Q: How does a small helical binder grip a surface where aromatic and aliphatic side chains lie among charges of both signs? The target is an SNF2-related protein from Bacillales, possibly a single domain of it.

Target: MVPETLHARLRDYQHFGFQWLKTLAHYRLGGILADDMGLGKTLQAITYLLSEKADETRKAKTSLIVVPASLVYNWKSEFEKYAPDLDVAVVYGTPEERGECLRDRTPDVFITSYPLLRHDLELYESMEFDSLILDEAQAIKNHLTKTASAVKTIKAGKRFALSGTPIENSLDELWSIFEAVLPGFFQNQRSSRIYLSLK

Starting minibinder, 89 residues: MSFKEQVKEYKKELKEAIEAYKEIKDEDEDDSEEVKKAVKRIEDYAEAISEILEAIEDDDDDDEEKREFSLNYLEVLLKALIREVKQLA

Modelled complex:
């Protein structure tokens, strides 16, 4: 069910993408949400996170979103626009400020970037997240092995990847790209599921 | 100082920090795990700064809040980069 506190109206395909994420989360599966037209994977993920806030059965309160450094502001701005009821903490600043943020806060969502996640990895080792969401992971050209290694060590109950890559030929090709970029990201989850946001 | 001038100054500071880092790295033959970890941290900061600077150049949006966030983010990351480079020396 789309939360009433969402400051947006989902289009039909965004509603289906949201329901897809909820279904995967219910069965403790991971997955890839592909939006090759750039039409709203961010809003779909925000809707999912807002809806999960009401789930009192969650083991962990906090979810983690990891994005390219260039997209951190866009994600922060989208959360403020569409889900102001979520407590969102952007993990940036000096190493000391980032450490204080991760230790001292229990927000609904942390947002960090791939370079800072790699730098801060030891800080994350003692943490457990409800959901781990990766944006544009396939677009990381440098440190692919290090990034995959860092993301693999993050403890999360549910793991999702978001992609805007225009893959027109086959789901097998998209899955192969993600397995090459992020080997073991889904770990022991049965996570070969892909939703393509068409139109 | 204008937003465009501040961005240009951050680009200059990044270039200077990278040049200083390369000089230290070329002279330092220490292969310790501490040095290897410091090198990786420096490279991670430089990558983040570069990504933000490239996004600013590609963005024609004059949103004042976005600009303020971007400048604050750059300032913090660049100070962290410079600190790591000085500690390596």

A: It has to cover the nonpolar patches while giving nearby polar groups partners. Initially, the binder's second helix lies over target Ala69, Pro115, Arg118 and His119, and its third over target Val72, Tyr73 and Tyr92. All structures and binding effects here come from computation rather than measurement.

Q: With the starting design as the reference, what does K40D/E64K/A80S do?

A: It ranks higher and becomes the reference. Binder Lys40 has no steady partner, whereas Asp40 forms a salt bridge with target Lys146. Position 64 stays off the interface, and Ser80 grazes target Pro95. The new charge pair is a plausible cause, though no mutation is isolated.

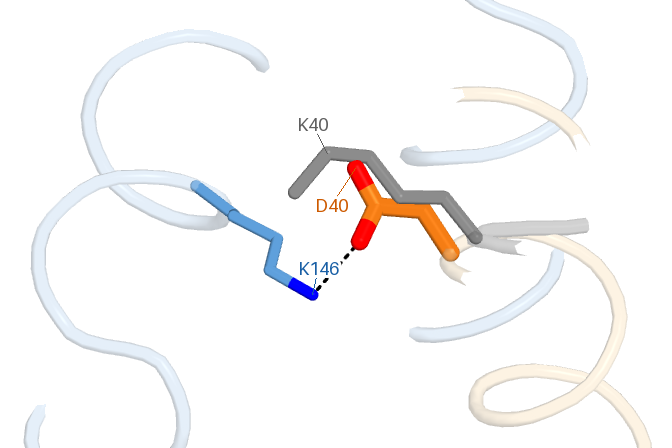
K40D beside target Lys146, with the old side chain gray, the new one orange and target residues blue. Throughout, dashed lines are the polar contacts of just the one model drawn; the text goes by what most predictions agree on, which may be fewer bonds.

Q: What about Y45F/K66R/F69M?

A: This variant is far inferior by the score, and cannot be placed reliably on the target. In the reference, binder Tyr45 hydrogen-bonds to target His119 and Lys66 to target Asn74, while Phe69 rests against target Val72, Tyr73 and Tyr92. Losing a hydroxyl, reshaping a cation or removing a ring could each contribute.

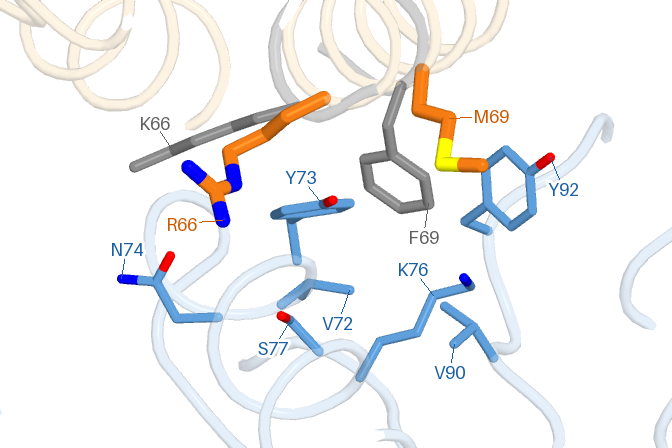
F69M and K66R overlaid on the earlier pose, near target Val72, Tyr73, Asn74 and Tyr92.

Q: And E29K/L53I/V76K?

A: The predicted effect is positive, and all three mutations carry forward. On helix 3, Val76 touches target Gly93 and Thr94; lysine keeps the Gly93 contact and reaches target Glu97 for a salt bridge, which may explain the gain. Positions 29 and 53 make no steady target contact. Elsewhere, binder Tyr45 gains contact with target Leu116 and Asn72 hydrogen-bonds to target Tyr92, while binder Tyr73 loses its contacts with target Ser113 and Leu116.

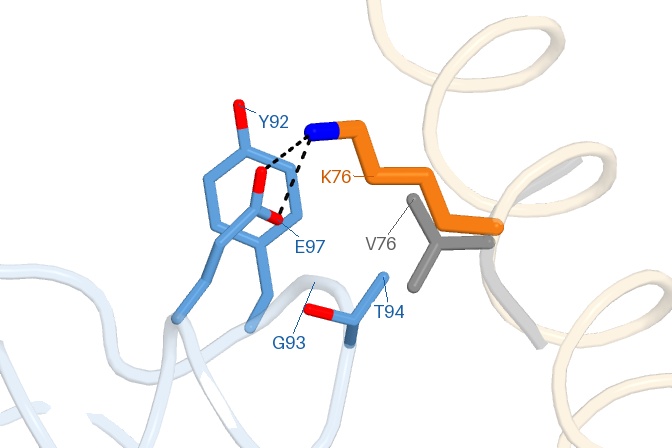
V76K with target Tyr92, Gly93, Thr94 and Glu97.

Q: How does E51L fare?

A: It ranks far lower, with no dependable bound structure. Glu51, on helix 2, hydrogen-bonds to the backbone of target Ala69. Leucine's side chain cannot do that, and probably leaves a polar backbone group unsatisfied.

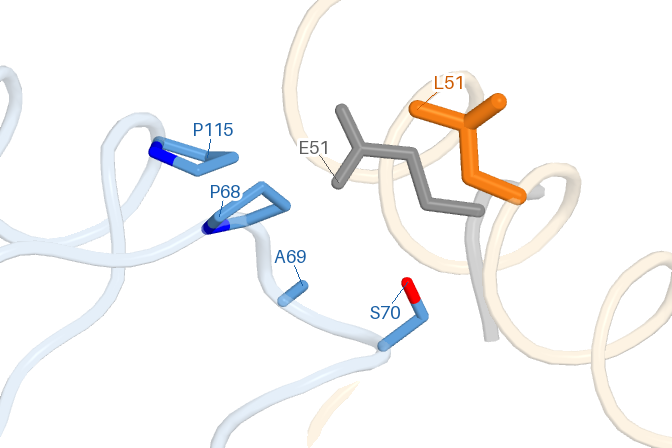
E51L with target Pro68, Ala69, Ser70 and Pro115.

Q: What comes of D31N/R41G/Y73Q?

A: The predicted effect is strongly negative, and the binding mode becomes uncertain. Binder Arg41 normally leans on target His119, and binder Tyr73 on target Val72 and Tyr92; loop residue Asp31 has no steady partner. Glutamine may cover that nonpolar patch poorly, but this variant alone cannot assign blame.

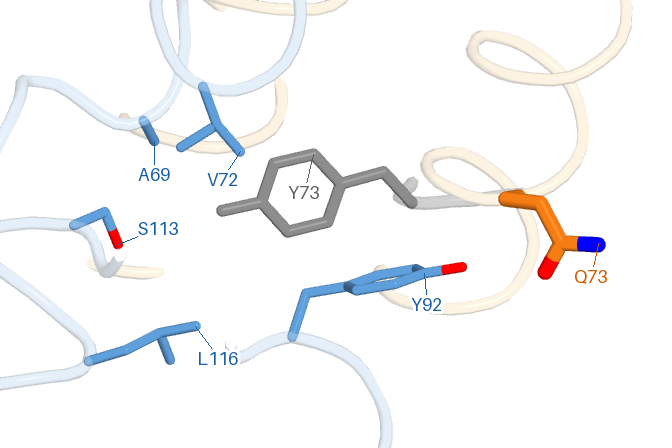
Y73Q overlaid on the earlier pose, near target Val72, Tyr92 and Leu116.

Q: What does N72R do?

A: It is far inferior by the score. On helix 3, arginine retains asparagine's hydrogen bond to target Tyr92 and also lies against that residue. Binder Asp44 and Tyr73 gain polar contacts, but Tyr45 loses target Leu116, and Glu47 its salt bridge with target Arg118. The longer side chain may shift the whole fit, though these mixed changes do not clearly explain so large a drop.

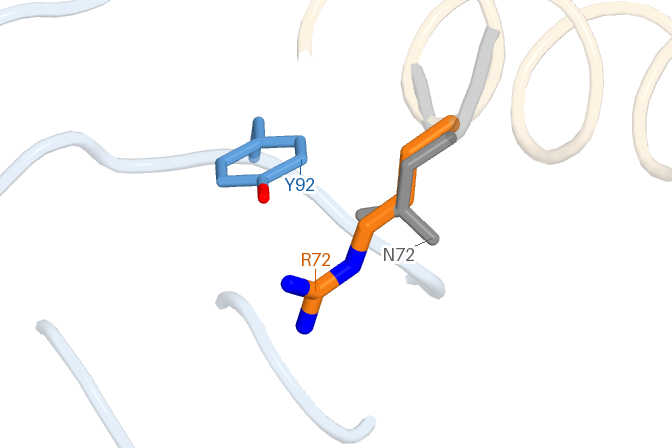
N72R beside target Tyr92.

Q: And L81M?

A: This variant ranks higher and is the new reference. Neither side chain at this helix 3 position steadily touches the target, so contacts do not explain the gain.

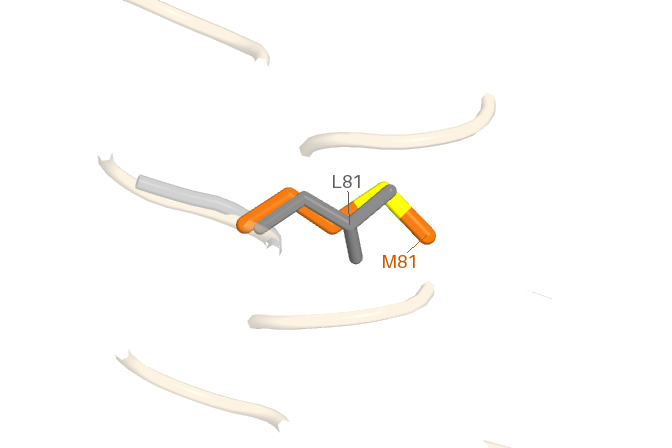
L81M, with no target residue close enough to draw.

Q: How about R41M/Y73F/L77K?

A: It ranks far lower, and its placement is unreliable. Binder Arg41 and Tyr73 change again, along with Leu77, which sits against target Leu116. Putting a charge against that leucine could be costly, as could removing the tyrosine hydroxyl, but the effects cannot be separated.

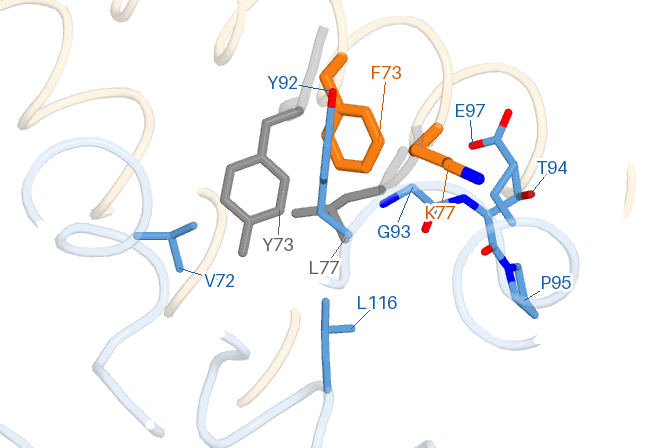
Y73F and L77K overlaid on the earlier pose, near target Val72, Tyr92 and Leu116.

Q: What happens with K66H?

A: The predicted effect is large and negative. On helix 3, both lysine and histidine lie against target Tyr73, so no lost contact accounts for it. Perhaps the site prefers lysine's reach and charge to a shorter, mostly neutral ring.

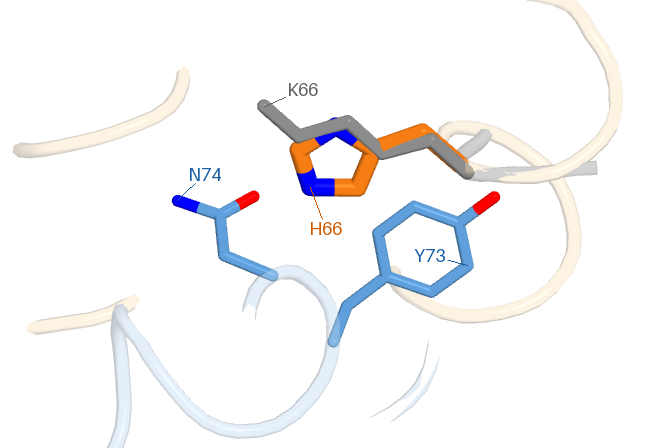
K66H with target Tyr73 and Asn74.

Q: And E47W/E65W/Y73W?

A: By the score it is far inferior, with no trustworthy bound arrangement. Binder Glu47 ordinarily pairs with target Arg118 and hydrogen-bonds to target His143, Glu65 brushes target Tyr73, and the binder's own Tyr73 covers target Val72 and Tyr92. The tryptophans remove a salt-bridging charge and may crowd the interface.

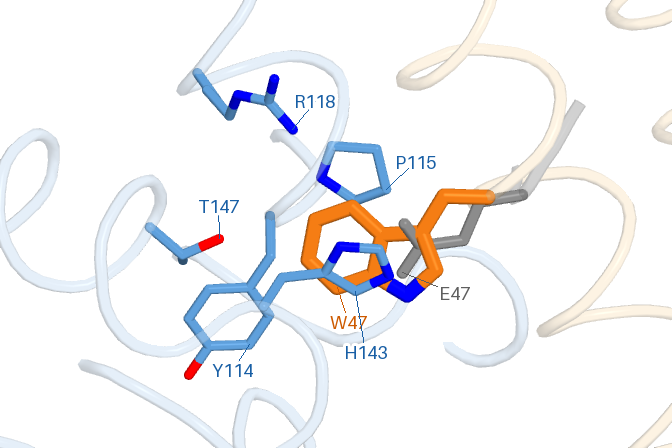
E47W with target Pro115, Arg118 and His143.

Q: Where does K66I rank?

A: Far below the reference, and its position on the target is unresolved. Lysine can lay its flexible chain along target Tyr73 while keeping a polar tip. Branched isoleucine offers only hydrocarbon, which apparently is not enough.

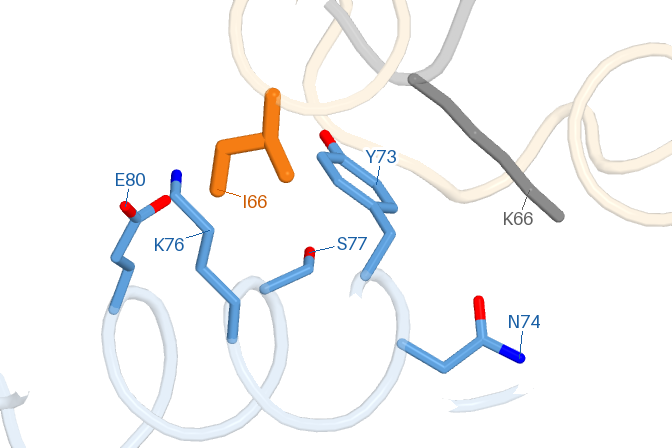
K66I overlaid on the earlier pose, near target Tyr73, Asn74 and Glu80.

Q: What is the effect of D28T?

A: It is predicted to be strongly negative. This binder loop position has no steady target contact before or after, so the interface offers no explanation.

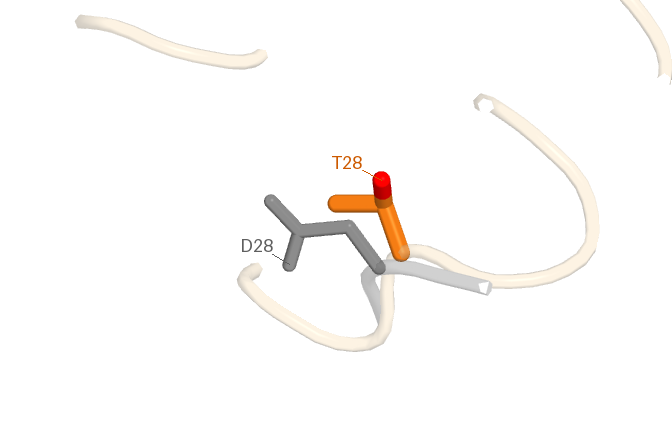
D28T, with no target residue near enough to show.

Q: How does Y73L compare?

A: It ranks far lower, without a reliable docked structure. This mutation isolates binder Tyr73, whose ring meets target Val72 and Tyr92. Leucine is nonpolar but smaller and not flat, suggesting that tyrosine's shape, and possibly its hydroxyl, matters. The variants carrying glutamine, phenylalanine or tryptophan here fit that reading.

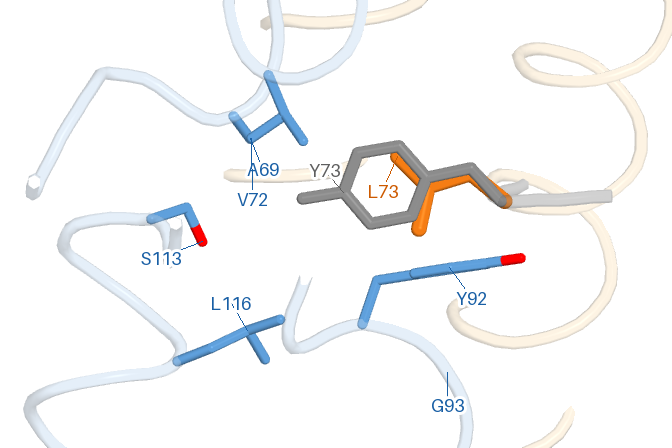
Y73L with target Val72, Tyr92, Ser113 and Leu116.

Q: And A20L?

A: It is inferior by the score. Position 20, on helix 1, stays off the interface. Binder Lys37 gains a salt bridge with target Glu122, so the contacts leave the decline unexplained.

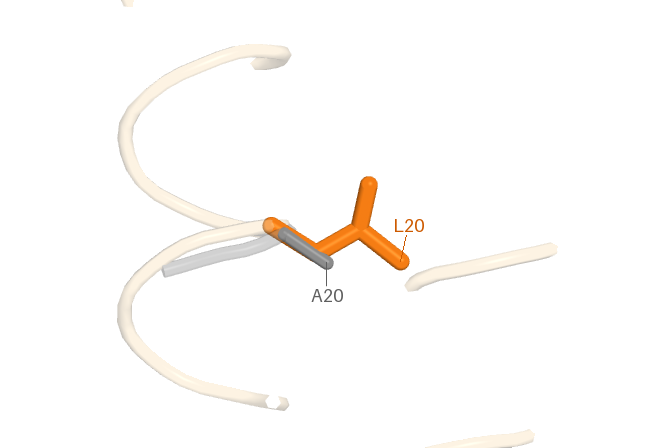
A20L, with no target residue within drawing distance.

Q: What does R41G do alone?

A: It is superior by the score and joins the reference. Arginine lies against target His119, which glycine only skims. Binder Asp44 now contacts that histidine and hydrogen-bonds to its backbone, while Tyr45 loses its hydrogen bond to His119 and settles against target Arg98. Removing bulk may let helix 2 seat better. This also suggests that the trouble with D31N/R41G/Y73Q lies in its other mutations.

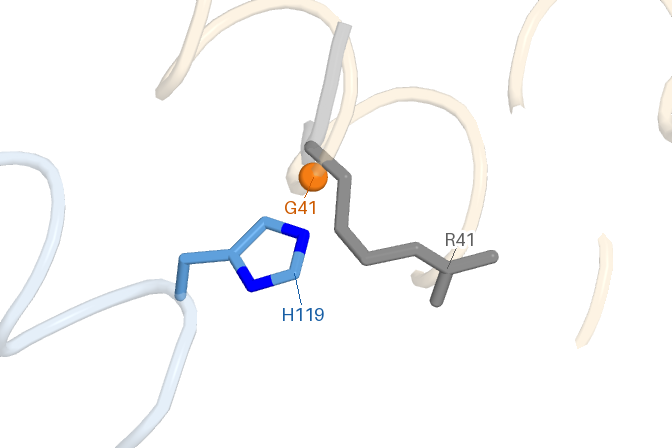
R41G beside target His119.

Q: What about D44L/K66R/F69M?

A: The predicted effect is strongly negative, leaving the binding mode in doubt. Leucine cannot reproduce Asp44's salt bridge with target Arg118 or its hydrogen bond to the His119 backbone. K66R/F69M, beside target Tyr73, also appears in an earlier low-ranking variant, so D44L cannot be singled out.

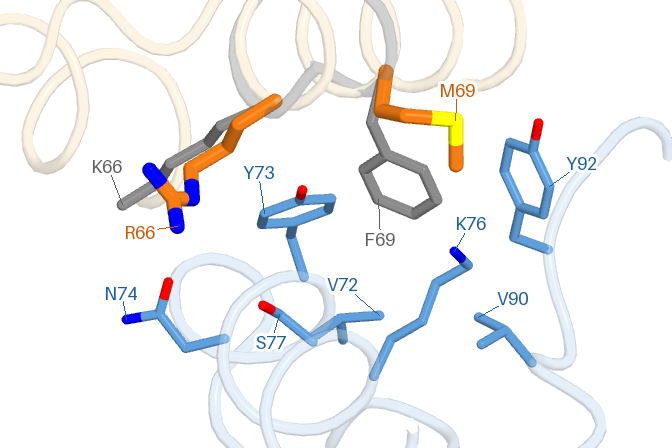
F69M and K66R overlaid on the earlier pose, beside target Val72, Tyr73, Asn74 and Tyr92.

Q: And D44S/D63F/E65A?

A: It ranks far lower, with no convincing placement. Binder Asp63 and Glu65 only graze target Tyr73, whereas Asp44 engages target Pro115, Arg118 and His119. Serine's shorter reach and missing charge make it the likeliest cause, though that is an inference.

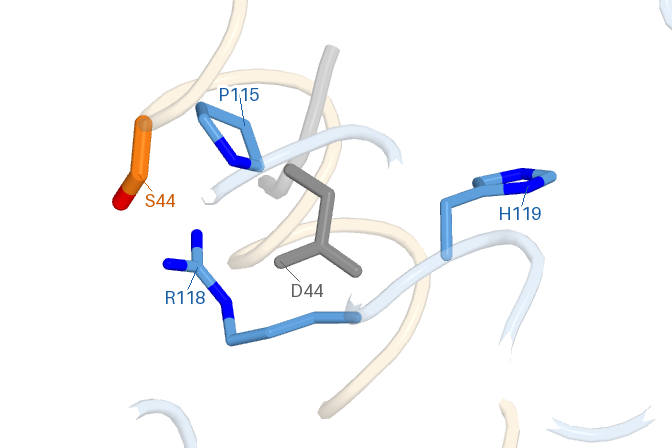
D44S overlaid on the earlier pose, near target Pro115, Arg118 and His119.

Q: Which design is best overall?

A: The one carrying E29K/K40D/R41G/L53I/E64K/V76K/A80S/L81M. It ranks far higher than the start, and its interface is predicted with confidence.

Final sequence: MSFKEQVKEYKKELKEAIEAYKEIKDEDKDDSEEVKKAVDGIEDYAEAISEIIEAIEDDDDDDKEKREFSLNYLEKLLKSMIREVKQLA

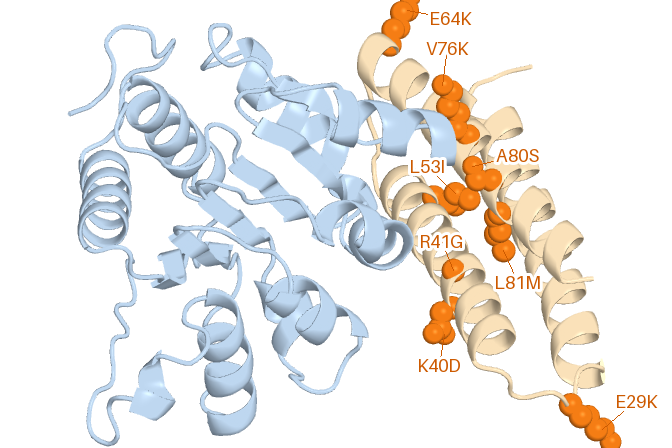
The final complex, with the target pale blue, the binder pale orange and side chains that differ from the start as orange spheres.

Q: What does this target want from a binder?

A: On helix 2, the predictions favor carboxylates: Asp44 and Glu47 for target Arg118, and Glu51 for the backbone of target Ala69. Binder Tyr45 lies against target Arg98, Leu116 and His119, Ala48 and Ile52 supply nonpolar contact, and glycine is preferred to arginine at 41.

On helix 3, they favor Lys66 beside target Tyr73 and Asn74, the rings of binder Phe69 and Tyr73 over target Val72 and Tyr92, and Leu77 against target Leu116. Around the edge, binder Lys37, Asp40, Lys76 and Arg83 meet opposite charges at target Glu122, Lys146, Glu97 and Glu96, respectively.

Single mutations argue most directly against nonpolar leucine at binder position 51 or 73, histidine or isoleucine at 66, and arginine in place of Asn72. The case for retaining Asp44, Tyr45, Glu47, Phe69 and Leu77 rests on contacts and combined mutations. Even away from the interface, the predictions favor keeping Ala20 and Asp28, so a position without target contacts is not automatically free to change.